Q: The target is a NifU N-terminal domain-containing protein of the NIF FeS cluster assembly system, from Clostridiaceae: MATVPEKLAAYAKMENIMPPDAQCTGCVQGDDRLVILGFKTERKLITEIGYLSSDAKLPILHACMNALCELMKGKAVVTAGLPQRNAIAKLLSDNGTLSEADQSFAIMAELALNYAVCDYASRCKE

The starting design is a 71-residue minibinder: SLEITEEDLKLFIEYAKNFVENDEPVQSLSPKERYKILEILIKVYANPDFDFSKFSEEEQELAKEFLKRLQ

Where do they meet?

A: Every structure and outcome here comes from computation, and none was measured. The binder's second helix lies across target strands carrying T25, C27, Q29, L34, I36 and L52. Around these sit the target's loop from I17 to A22, its loop residue S54, and a helix bearing Y115, D119 and R123. Each trial changes the parent, meaning the best design so far.

Q: What do Y35D and L41F do to the binder?

A: In the second helix, Y35 rests against target M18, P19, P20 and L52, and L41 against target L34. Predicted affinity falls sharply. No reliable pose emerges, but aspartate is probably a poor substitute for a ring on that nonpolar patch.

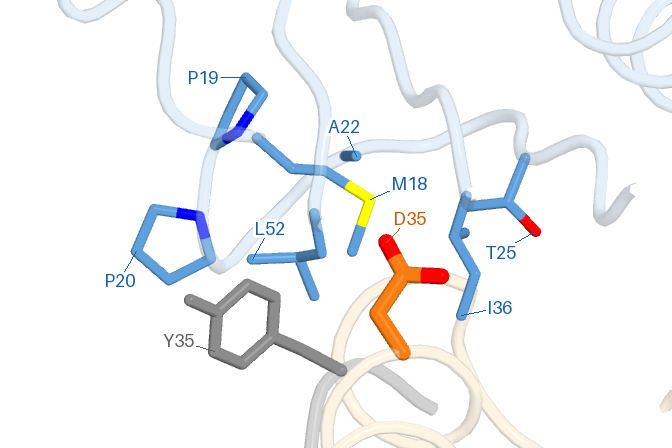
Y35D is overlaid on the parent's pose, with the old side chain gray, the new one orange, and target residues including M18, P20 and L52 blue. Only one of the repeated predictions is pictured each time, with dashes for its possible hydrogen bonds; the text counts only contacts that most of the models share.

Q: What about R34Y, E39A and Q71L?

A: R34 hydrogen-bonds to target T25 and forms a salt bridge with target D119. E39 grazes target L52, and the terminal Q71 hydrogen-bonds to target Q29. The variant comes out far behind in the prediction, with no dependable placement. Losing polar contacts at separate spots may be responsible.

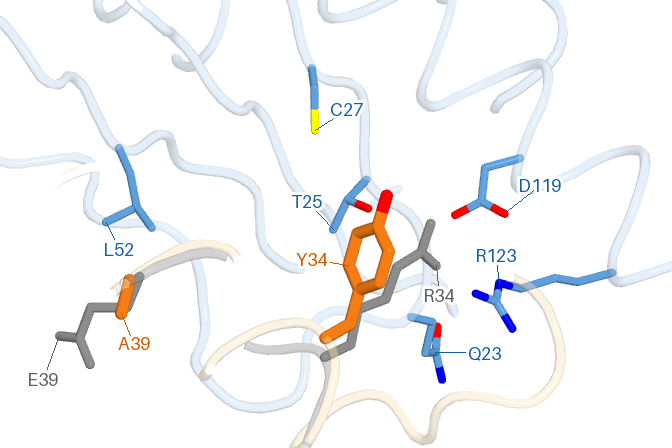
R34Y and E39A are overlaid on the parent's pose near target T25, L52 and D119.

Q: And L2F, L38Y and Q71N?

A: L2 skims target S53, S54 and A56, the mid-helix L38 lies on target T25 and I36, and Q71 bonds to target Q29. Predicted affinity increases, and this becomes the parent.

Y38 keeps leucine's partners, reaches target M18 and C27, and hydrogen-bonds to target T25. N71 bonds to the backbone of target C27 and touches target Y115, while F2 makes no lasting contact. Binder L67 and L70 also engage, though L41 loosens. Broader coverage by tyrosine and a better-seated tail could both contribute.

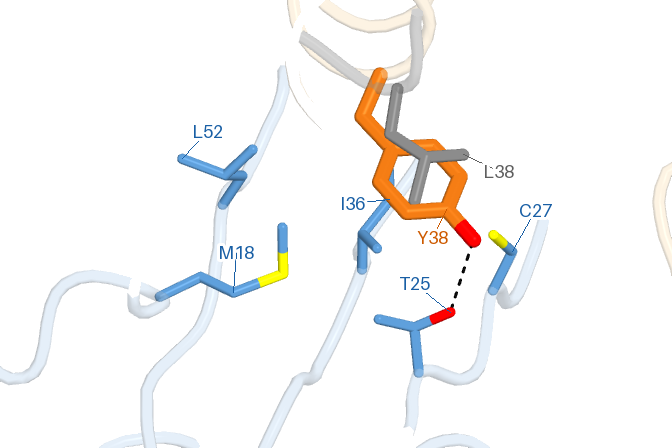
L38Y is shown with target M18, T25, C27 and I36.

Q: How do Y38R and A46D fare?

A: Y38 spans target M18, T25, C27 and I36, and A46 sits against target S54. The modelled interface deteriorates badly, leaving the pose uncertain. Burying charge is costly, which may matter especially on the largely nonpolar surface beneath position 38.

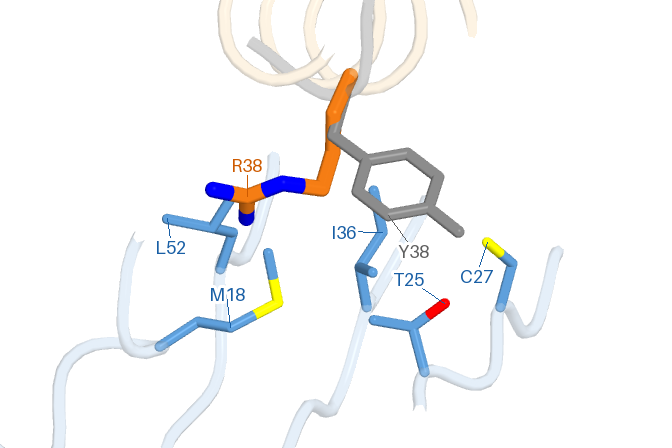
Y38R is overlaid on the parent's pose beside target M18, T25 and I36.

Q: What follows from R34L and Y38T?

A: In this parent, R34 bonds to the backbone of target A22 and Q23 and pairs with target D119, while Y38 covers the strands. Predicted affinity is much lower, and no pose is trustworthy. Leucine cannot supply arginine's hydrogen bonds, and threonine probably covers too little.

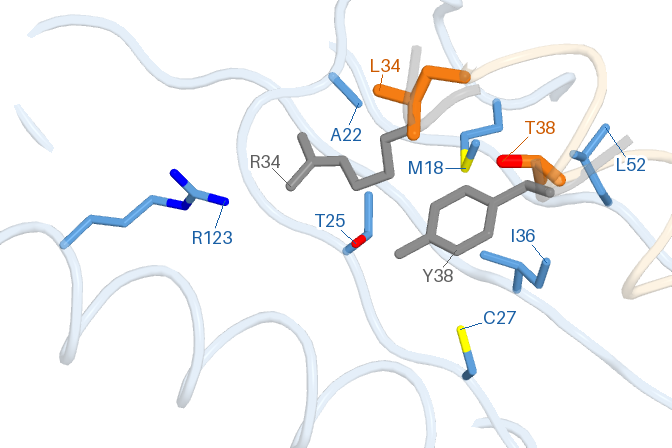
Y38T and R34L are overlaid on the parent's pose near target A22, T25 and I36.

Q: What happens with L41Y and Y45S?

A: L41 only brushes target L34, whereas Y45 lies against target Q29, R33 and L34 and hydrogen-bonds to that glutamine. Predicted affinity decreases steeply. Y41 picks up a bond to target Q29, and both new residues touch target L34, but this apparently cannot replace the ring at 45. Some tail contacts also disappear.

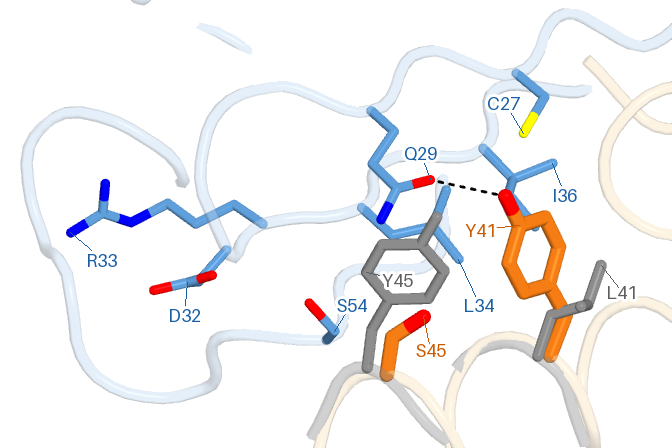
Y45S and L41Y appear with target Q29, R33 and L34.

Q: And P31N with Y35K?

A: P31 touches target D21, and Y35 covers the neighbouring proline-rich patch. This pair comes out well behind in the prediction. N31 hydrogen-bonds to target R123 and the backbone of target A22, but K35 scarcely reaches target P20, and R34 trades its backbone bonds for one to target T25. The new bonds seem not to repay the lost packing.

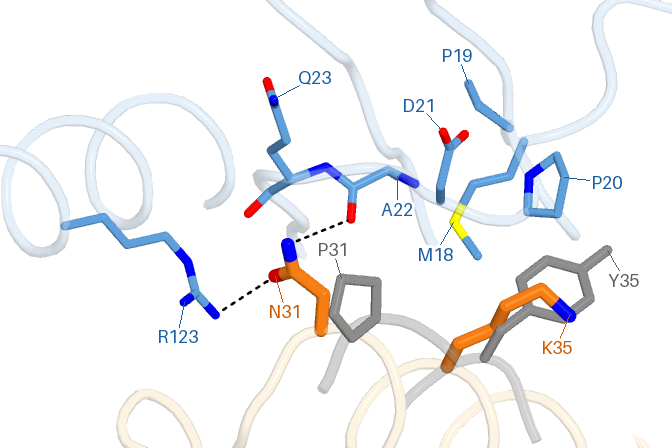
Y35K and P31N appear with target P20, D21, A22 and R123.

Q: How about Q27N and I42G?

A: The backbone of loop residue Q27 bonds to target R123, and I42 nestles among target L34, I36, L52, S53 and S54. Predicted affinity falls a long way, without a credible pose. Glycine probably empties that hydrophobic seat and weakens the helix.

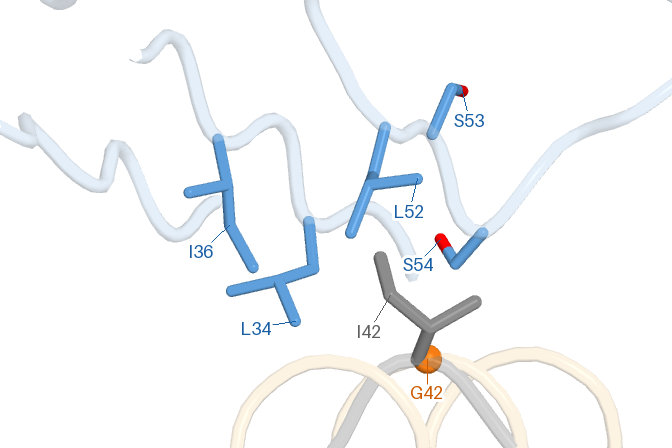
I42G is shown among target L34, I36, L52, S53 and S54.

Q: What comes of Y35V, L41M and A46N?

A: Y35 covers the patch around target P19, L41 brushes target L34, and A46 meets target S54. Predicted affinity is lower. V35 touches target P20 and A22, M41 rests on target L34, and N46 bonds to the backbone of target D32. Neither V35 nor Y38 now packs against target M18, which may explain the decline.

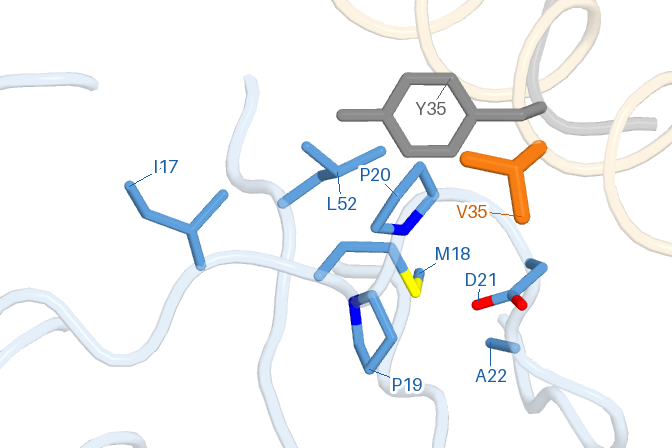
Y35V is shown beside target M18, P20 and A22.

Q: What about L41K and I42L?

A: L41 is at the edge of target L34, and I42 fills the seat between target L34 and L52. The modelled interface deteriorates greatly. K41 contacts target L34 and L42 keeps all of isoleucine's partners, so the local contacts don't explain it. However, Y38 loses its bond to target T25 and Y45 its bond to target Q29, suggesting that the helix sits differently.

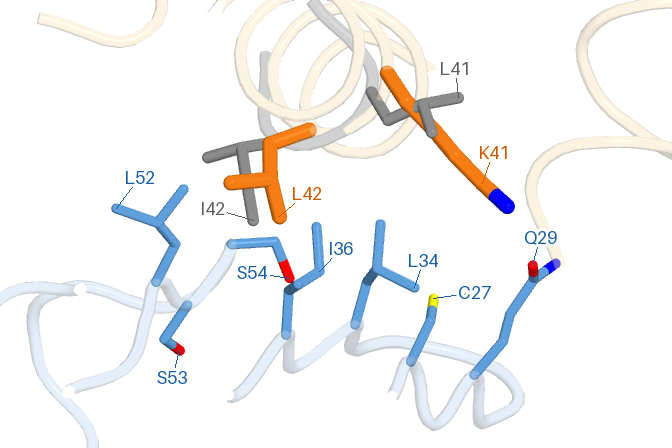
I42L and L41K appear with target L34, I36 and L52.

Q: And A46Q with N71Y?

A: A46 touches target S54, while N71 holds the backbone of target C27 and meets target Y115. Predicted affinity is far lower. Q46 keeps alanine's contact, but Y71 only grazes target C27 and Q29, and binder L70 loses packing. The bulky ring plausibly unseats the tail.

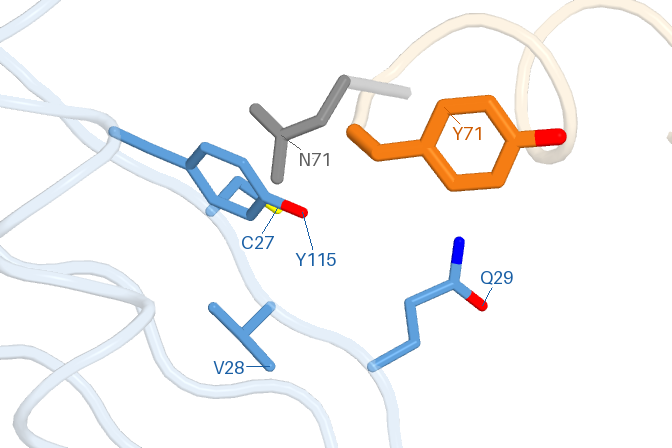
N71Y is shown with target C27, Q29 and Y115.

Q: What do L70N and N71R do?

A: L70 lies on target C27, Q29 and L34, next to N71's bond with target C27. Predicted affinity decreases. N70 bonds through its backbone to target Q29, and R71 still touches target Y115 but lacks asparagine's hydrogen bond. Losing that bond, leucine's packing or both could account for it.

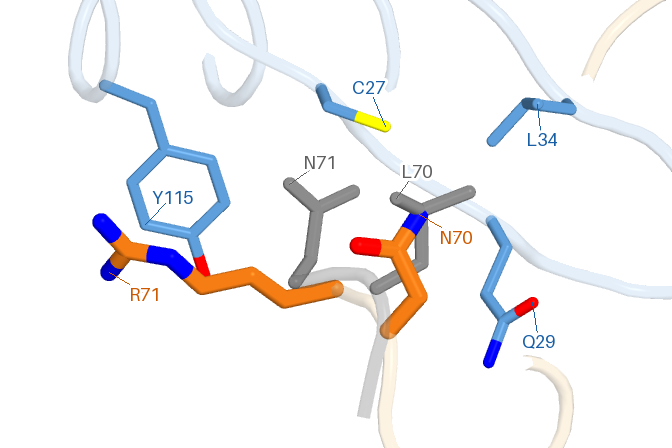
N71R and L70N appear near target C27, Q29 and Y115, with the parent overlaid on the new pose.

Q: How do R34Y, L67A and L70R turn out?

A: R34 engages target A22, Q23 and D119. In the third helix, L67's backbone bonds to target Q29, and L70 beyond it covers target C27 and L34. They come out far behind in the prediction, with the placement unresolved. Removing arginine's bonds while putting charge into the tail's nonpolar contact may weaken both regions.

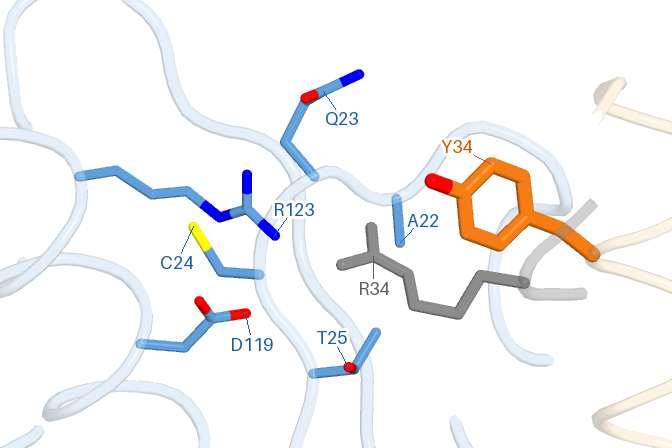
R34Y is overlaid on the parent's pose near target A22, Q23 and D119.

Q: What about Q27W, R34N and Y38P?

A: Q27 bonds to target R123, R34 to target A22 and Q23, and Y38 to target T25. Predicted affinity falls drastically, and no convincing pose remains. Proline likely distorts the helix as well as removing the ring, though the other changes may share the blame.

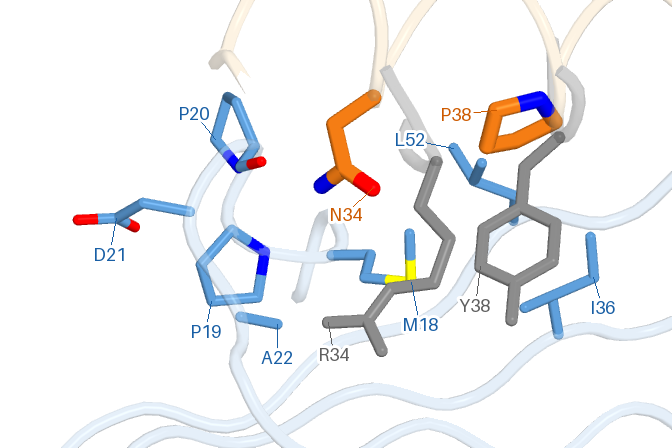
R34N and Y38P are overlaid on the parent's pose near target M18, A22 and I36.

Q: And Y38L, L41F and N71Q?

A: Y38 reaches from target M18 to C27, L41 brushes target L34, and N71 bonds to target C27. With 38 and 71 back to their starting residues and phenylalanine at 41, predicted affinity is much lower. F41 meets target L34, but L38 lacks the contact with target M18 and the hydrogen bond, and Q71 hardly engages. This supports the value of Y38 and N71 without isolating either.

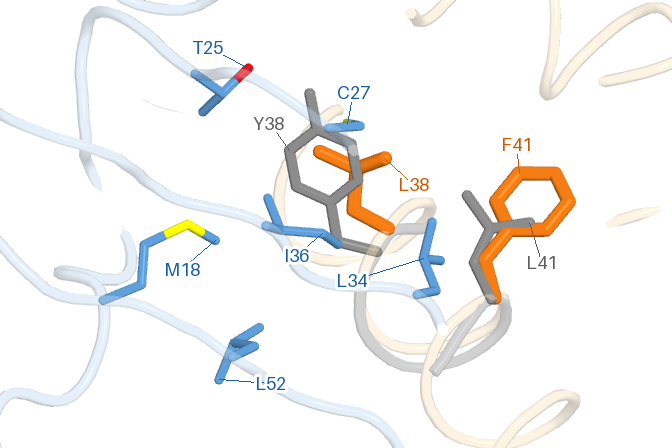
Y38L and L41F appear with target M18, T25 and L34.

Q: What happens with F2Y and L41I?

A: F2 has no lasting partner, and L41 only brushes target L34. Predicted affinity rises, so both changes pass into the parent. Y2 hydrogen-bonds to the backbone of target S53 and rests on target S54, while I41 settles against target L34. The added hydroxyl and the branched side chain may each help. R34's salt bridge to target D119 disappears, so it seems dispensable here.

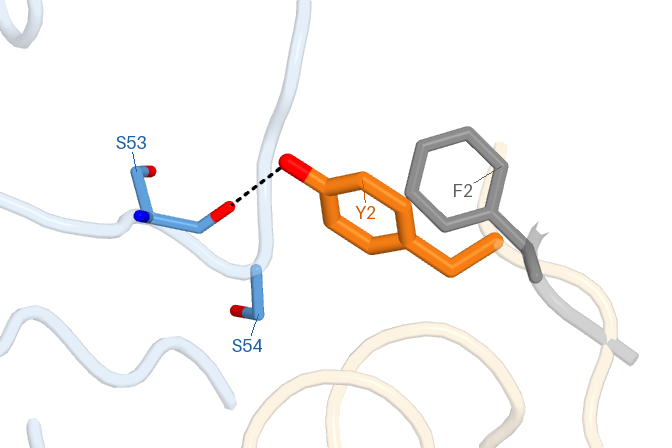
F2Y is shown with target S53 and S54.

Q: How about E39V, E61K and R69S?

A: None of these helical residues touches the target consistently. Predicted affinity is essentially unchanged, and the parent stays. V39 just grazes target L52, while K61 and S69 remain free of steady contact, which is probably why the altered charges matter little.

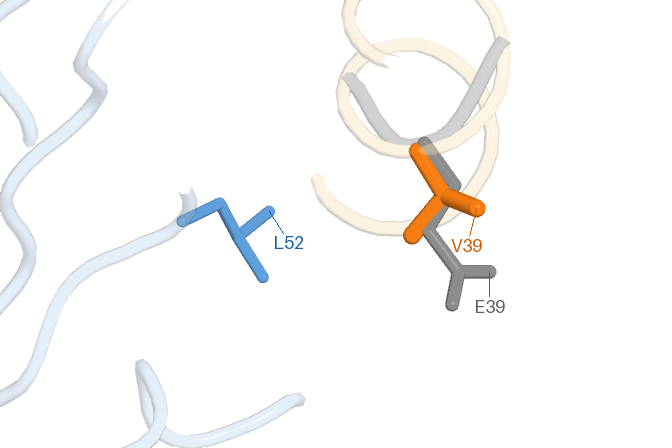
E39V is shown beside target L52.

Q: What comes of I41F, L67F and N71G?

A: I41 rests on target L34, L67's backbone bonds to target Q29, and N71 engages target C27 and Y115. The modelled interface deteriorates severely. F41 merely skims target L34, as F67 and G71 do target Q29. The rings may fit poorly, and glycine has no side chain to hold the tail down.

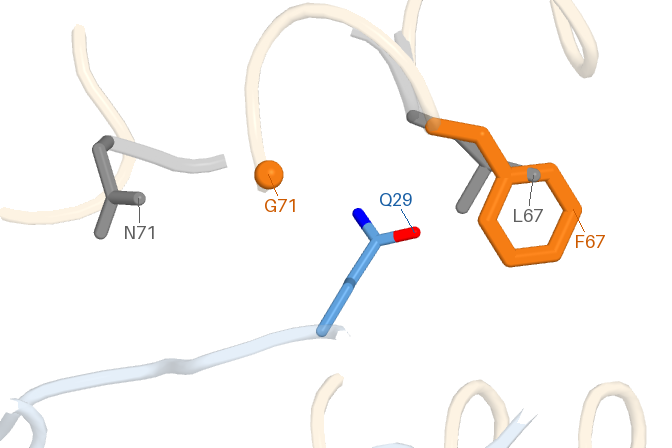
N71G and L67F appear near target Q29, with the parent overlaid on the new pose.

Q: And L9H with L70P?

A: L9, in the first helix, has no regular target contact, while L70 lies on target C27 and L34. Predicted affinity decreases sharply. H9 gains no partner, P70 keeps only target C27, and Y2 loses its contacts. Proline may distort the tail, and histidine may disturb the binder's own packing.

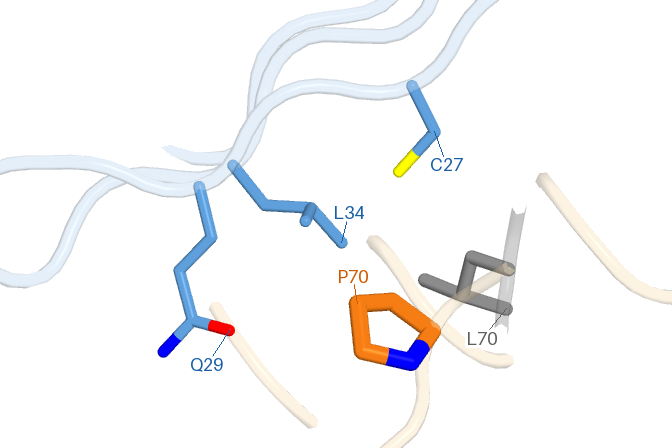
L70P is shown with target C27, Q29 and L34.

Q: Which design is best overall?

A: The one produced by F2Y and L41I, which comes out ahead of the start in the prediction. Its net changes are L2Y, L38Y, L41I and Q71N: SYEITEEDLKLFIEYAKNFVENDEPVQSLSPKERYKIYEIIIKVYANPDFDFSKFSEEEQELAKEFLKRLN

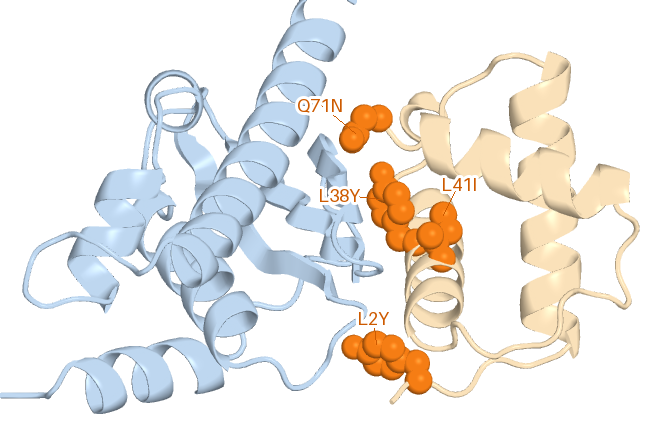
The final complex shows the target in pale blue and the binder in pale orange, with side chains that differ from the start as orange spheres.

Q: What does this target want from a binder?

A: Changes always came in groups, so individual preferences are inferences. The predictions favor a helix with an aromatic and aliphatic face: Y35 on the target's M18 to P20 loop, Y38 across target T25, C27 and I36, isoleucines at 41 and 42 around target L34, and Y45 beside target Q29. Around that core, they favor side chains that hydrogen-bond to the target's backbone, namely Y2, R34 and N71, with a nonpolar L70 seating the tail.

They disfavor charged or much smaller residues in the core, glycine or proline in the contact helix or tail, bulky rings at 41 or 71, and replacing R34. Even leucine at 42 deserves caution, whereas positions 39, 61 and 69 appear to leave room for variation.